User: My target is a cytidine deaminase from Bacteroidota: MTNHRFEFSYEVYADSSELPKEDADLLQEARKITANAYAPYSKFHVGAVAVLSNGEKIAGTNQENASYPVGTCAERVLLGTAATLHPDMPIKTMAISYRTKEQESDHPISPCGMCRQALLEYESRTSHPIRLILGGQKGKVFIITTVKDILPFAFTQQELK
The site is mostly loops, with some helix and strand residues. My starting minibinder is: GNYEDDNAELYRLYRTLEYLDSYMFFPFELSEEEMERMLEILERIMRRLRRMIRMGNPYARELYQYARDMYQSLRAFLDAYRNQ

Backbone model:
């Protein structure tokens, strides 16, 4: 008999100075690109930068809309751009950061449920795990080796059928 | 509230939920006080979302379910923590 288990691992760094140089640079690029986000309603500016398997870098920022369902998260902007410019090219690593005036921006942010599903689809279509670097403007940094590890059971009721 | 006000509130509630979810991804790193504060925030968010559902907002129900699932998971974890 096999029990059904959910298991994942992650790396925790006290700040970006503890990261390998390449990872720290990518996170810094994500931090900077938050300035390009359009977030007049939430004031929560999200930036993402990914390195593709061919070495190219693609960025994305969240783009809010007065009509809520028209808004697009930073990760989905990035994925659409990557798929258009480099069809079927795997993403090796994606850094995600944010900036907000109401908080210190010092704790990592995880992708939302919709963005998690978009990331999973990209991981599946390219048959390659997406390594995530998650950090705010400062403070702790989490590294997750595959997008599958970021979908906790809180979103799984539809997946348990 | 009017359509634009509801959208701004939905975005703010969504970002707060996303922020709380990032903490809950690693629940062993939370103090009991942090967990209690998070439960209080989730209760307020759920109340606001229930009101928006009653007012006919088509997007509030999904966010409500997200908040409720987080609340139930965190409550269960905190109860288990205290029974140690």

Model: Nothing here is assayed; all structures and effects on binding are model predictions.

User: Does R15M with E29R, Q65M and Y66W make it a weaker binder?

Model: Yes, predicted binding is weaker. Arg15 originally touches target Phe44, Glu29 bonds with target Tyr10 and Lys140, and the other two make no lasting contact. Reversing the charge beside Lys140 may hurt, but no reliable pose emerges to check.

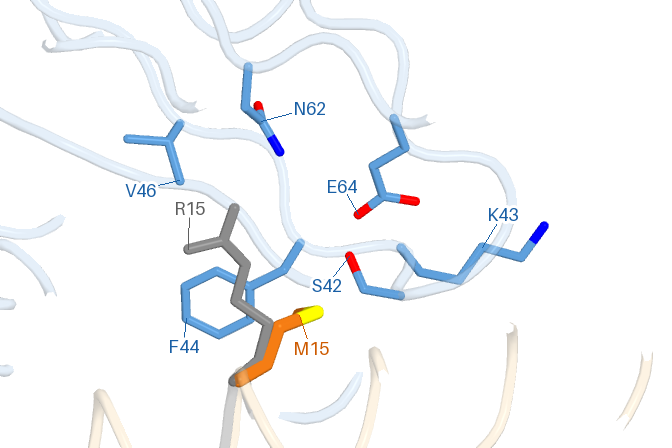
R15M overlaid on the earlier pose near target Phe44, with the old side chain gray, the new orange and target residues blue. Only one of the repeated predictions is pictured each time, with dashes for its possible hydrogen bonds; some don't hold up in repeat predictions, and the text doesn't count them.

User: Suppose R15Y is introduced. What happens?

Model: Binding likely improves greatly, making this candidate the incumbent, or best so far. Where arginine meets only target Phe44, tyrosine also contacts Ser42 and Val46 and hydrogen-bonds to Asn62. A ring tipped with a hydroxyl seems to suit this partly greasy, partly polar patch.

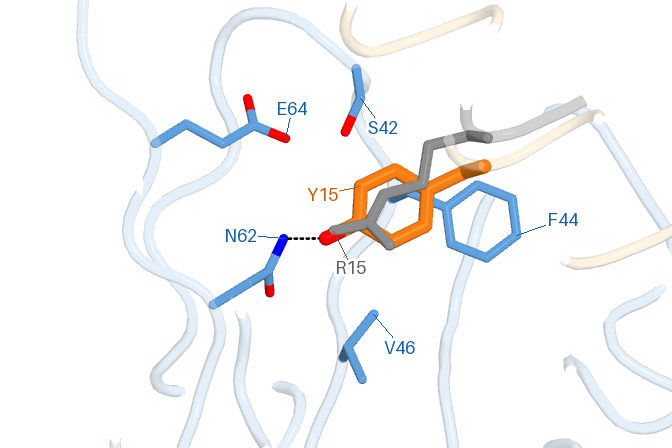
R15Y beside target Ser42, Phe44, Val46 and Asn62.

User: After N7A, does binding go down?

Model: No, predicted binding stays level, and the incumbent stands. Alanine gives up a hydrogen bond to target Ala66's backbone but rests against Ala66 and Tyr68, suggesting that bond is dispensable.

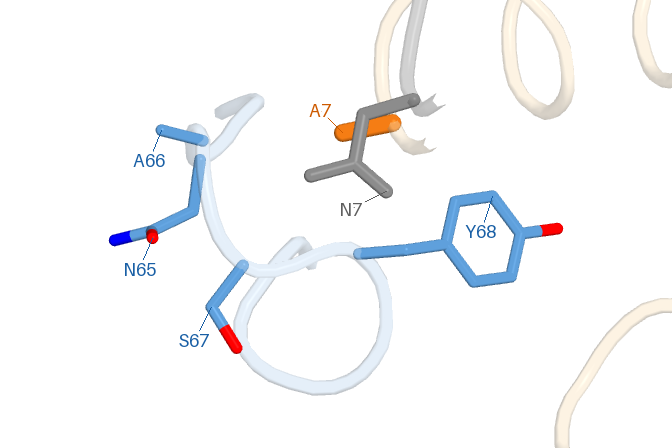
N7A near target Ala66 and Tyr68.

User: My colleague thinks L10V, Y11W, Y23F and Y59F together bind more poorly. Is that true?

Model: Yes, far more poorly in the prediction, with no dependable pose. The incumbent's Leu10, Tyr11 and Tyr59 all touch target Tyr68, while its Tyr23 meets target His107. Disturbing the Tyr68 cluster could explain it, though no mutation is isolated.

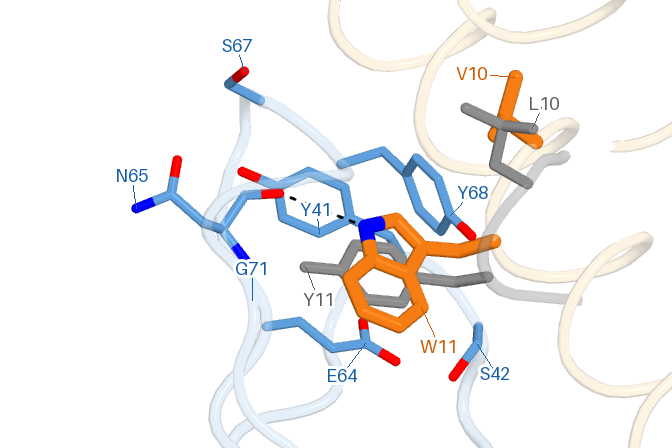
Y11W and L10V near target Tyr41, Glu64 and Tyr68.

User: Does Y11N alone weaken the binder?

Model: Yes, it is predicted weaker. Tyr11 lies against target Tyr41, Ser42, Glu64 and Tyr68 and hydrogen-bonds to the target's backbone. Asparagine still makes backbone bonds but loses the first three contacts, and the pose shifts, so the ring probably helps seat the helix.

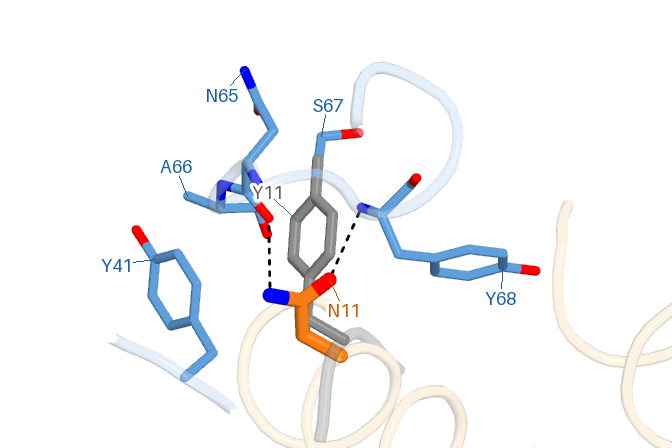
Y11N near target Asn65, Ala66 and Tyr68, with the old binder overlaid on the new pose.

User: What if R12L, F26Q, E29K and F77I go in?

Model: Binding probably weakens sharply. In the incumbent, Arg12 touches target Ser42, Phe26 meets target Tyr10, Val12 and Phe142, and Glu29 pairs with target Lys140; binder Phe77 has no stable partner. Lost packing and charge repulsion are plausible causes, but the candidate's pose is uncertain.

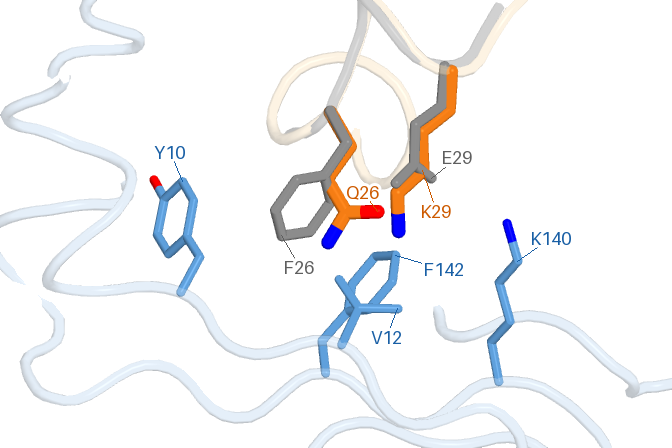
F26Q and E29K overlaid on the earlier pose near target Tyr10, Lys140 and Phe142.

User: After E18R, does binding drop?

Model: No, predicted binding rises, and this becomes the incumbent. Glutamate contacts the target's Ser110 to Cys112 loop. Arginine stays on that loop, hydrogen-bonding to Ser110's backbone, and adds a salt bridge to target Glu75, which likely explains the preference for positive charge.

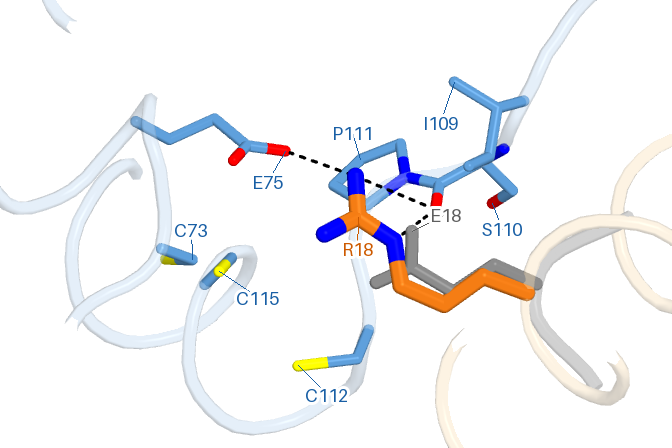
E18R beside target Glu75, Ser110 and Cys112.

User: Is R18K poorer than the incumbent, as my colleague suspects?

Model: Yes, modelled binding is far poorer. Lysine keeps the bridge to target Glu75 but loses the Ser110 hydrogen bonds and Ile109 contact. Charge alone seems insufficient: arginine's broad guanidinium group can engage several partners at once.

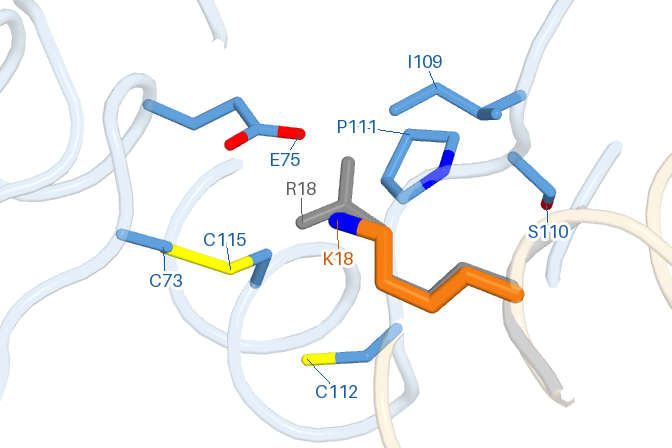
R18K near target Glu75, Ile109 and Ser110.

User: Do S22G, F25L, F26D and S73Q make a weaker binder?

Model: No, a stronger one by prediction, and all four carry forward. Gly22 loses serine's hydrogen bonds to target His107 and Pro108. Leu25 and Asp26 keep target Phe142 but cover less of the strands, and Gln73 loses serine's contact with target Phe153. These mostly reduced contacts do not explain the gain.

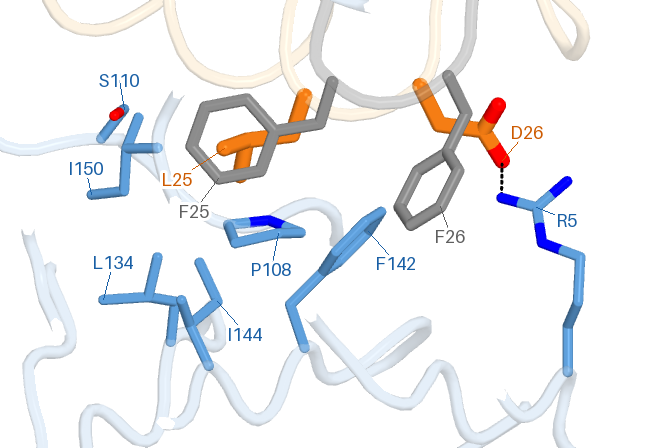
F25L and F26D near target Ser110 and Phe142.

User: Suppose Y11N, Y19I, G22H and L25I come next. What follows?

Model: Binding is expected to weaken greatly. Asn11 lacks tyrosine's backbone hydrogen bonds here, and Ile19 loses target Phe44, Gln103 and a bond to Glu104. His22 meets target His107 and Pro108, while Ile25 trades target Ser110 for Tyr10 and Ile144. Y11N hurts on its own earlier, so it probably contributes.

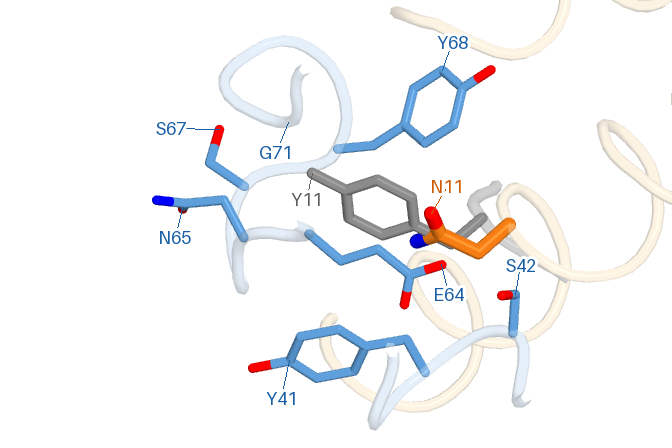
Y11N among target Tyr41, Ser42, Glu64 and Tyr68.

User: With N7A on this incumbent, does binding fall?

Model: No, computed binding again holds level, so it is not kept. Alanine still touches target Ala66, losing the hydrogen bond there and the Tyr68 contact at little apparent cost.

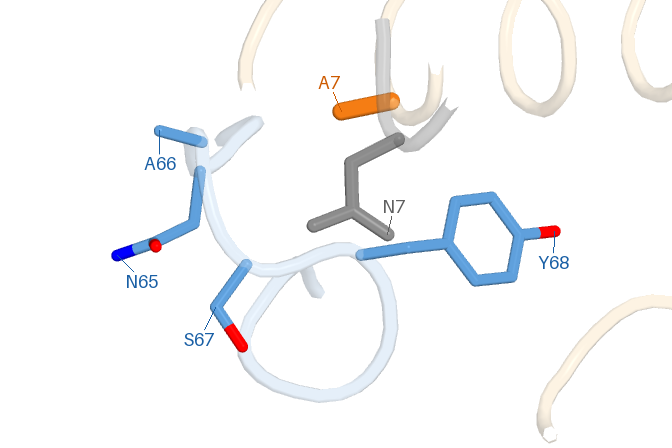
N7A beside target Ala66 and Tyr68.

User: My colleague expects poorer binding from E4M, N7A, Y14F and E40R. Is that so?

Model: No, predicted binding is stronger, giving a new incumbent. Met4 grazes target Tyr41 and Ala66, where glutamate has no lasting contact. Ala7 touches target Ala66 and Tyr68, Phe14 keeps tyrosine's contact with target Cys112, and position 40 stays off the interface. N7A alone is neutral, and no single mutation can be credited.

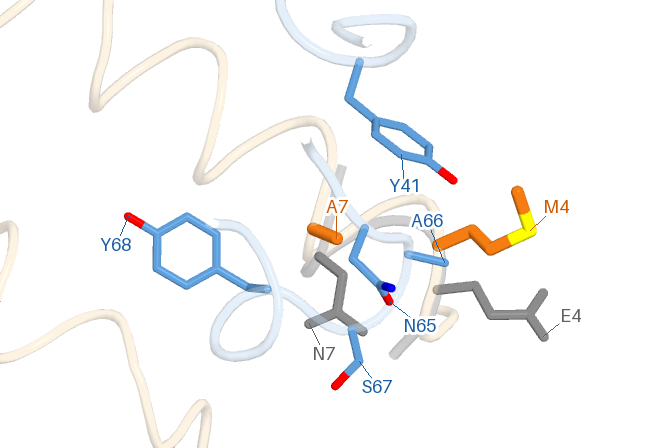
N7A and E4M near target Tyr41, Ala66 and Tyr68.

User: Do R12Y, G22L, Y23T and D26F weaken binding?

Model: Yes, the predicted loss is large. Leu22 presses on the target's Pro108 to Ser110 stretch, which glycine only brushes, and Phe26 adds target Tyr10. However, Thr23 nearly loses target His107, binder Asp21 and Leu25 lose target Ser110, and position 12 stays marginal. Bulk at 22 may displace its neighbours, though this is not isolated.

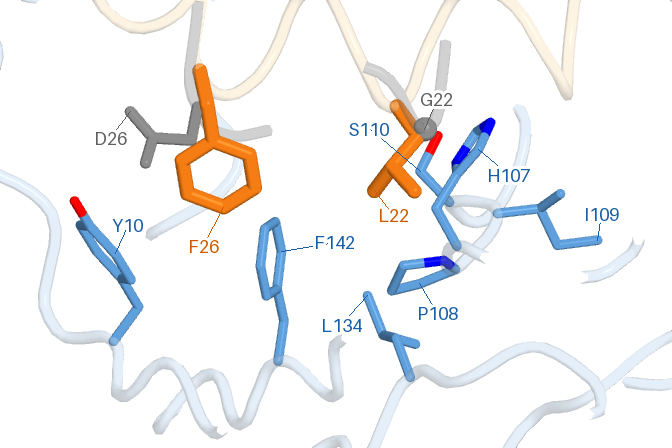
G22L and D26F near target Tyr10, Pro108, Ser110 and Phe142.

User: Suppose M55R is introduced. What changes?

Model: Probably very little in binding, and the incumbent stays. Neither side chain at this position in the binder's second helix steadily touches the target.

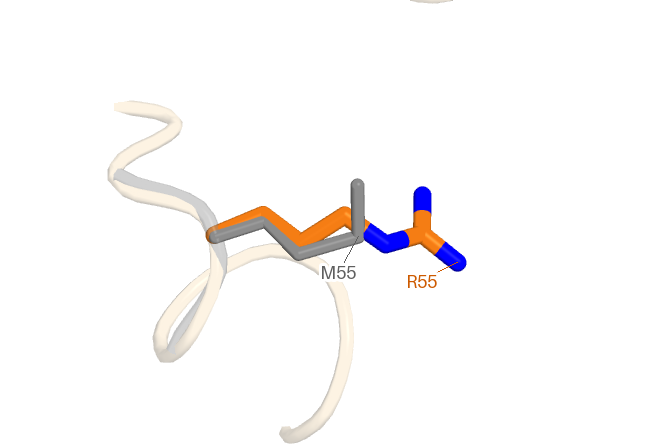
M55R, with no target residue close enough to draw.

User: After M35I, does binding decline?

Model: No, it is predicted to stay level, so Met35 remains. This exchanges hydrophobic residues in the second helix, neither engaging the target.

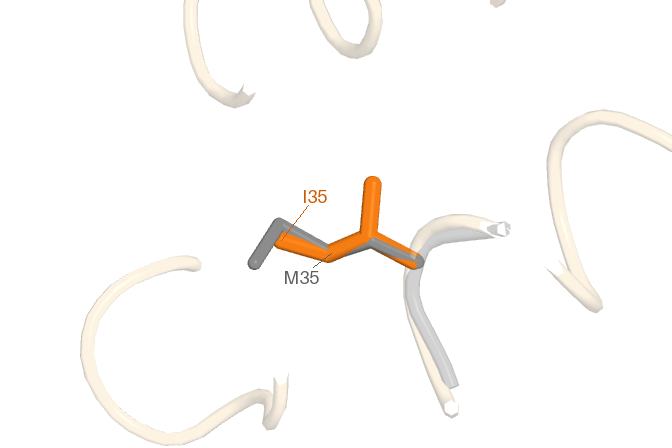
M35I, with no target residue near enough to show.

User: Which candidate is best overall?

Model: The incumbent carrying E4M, N7A, Y14F, R15Y, E18R, S22G, F25L, F26D, E40R and S73Q, predicted to bind far better than the start, with a confidently modelled interface: GNYMDDAAELYRLFYTLRYLDGYMLDPFELSEEEMERMLRILERIMRRLRRMIRMGNPYARELYQYARDMYQQLRAFLDAYRNQ

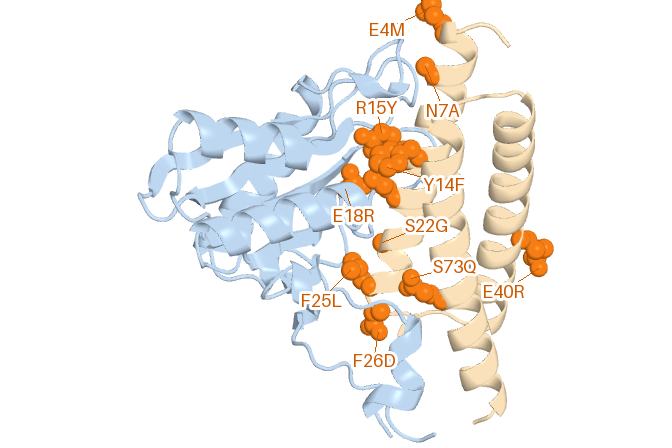
The final complex, target pale blue and binder pale orange, with side chains that differ from the start as orange spheres.

User: What does this target want from a binder?

Model: The predictions favor an interface carried by the binder's first helix. Single mutations support tyrosine at 11, for packing and backbone bonds around target Tyr68; tyrosine at 15, against target Phe44 and Asn62; and arginine at 18, linking target Glu75 and Ser110. Grouped mutations more tentatively favor tyrosines at 19 and 23, glycine at 22 and leucine at 25, while position 7 accepts asparagine or alanine. The predictions argue against asparagine at 11, glutamate or lysine at 18, and possibly bulk at 22.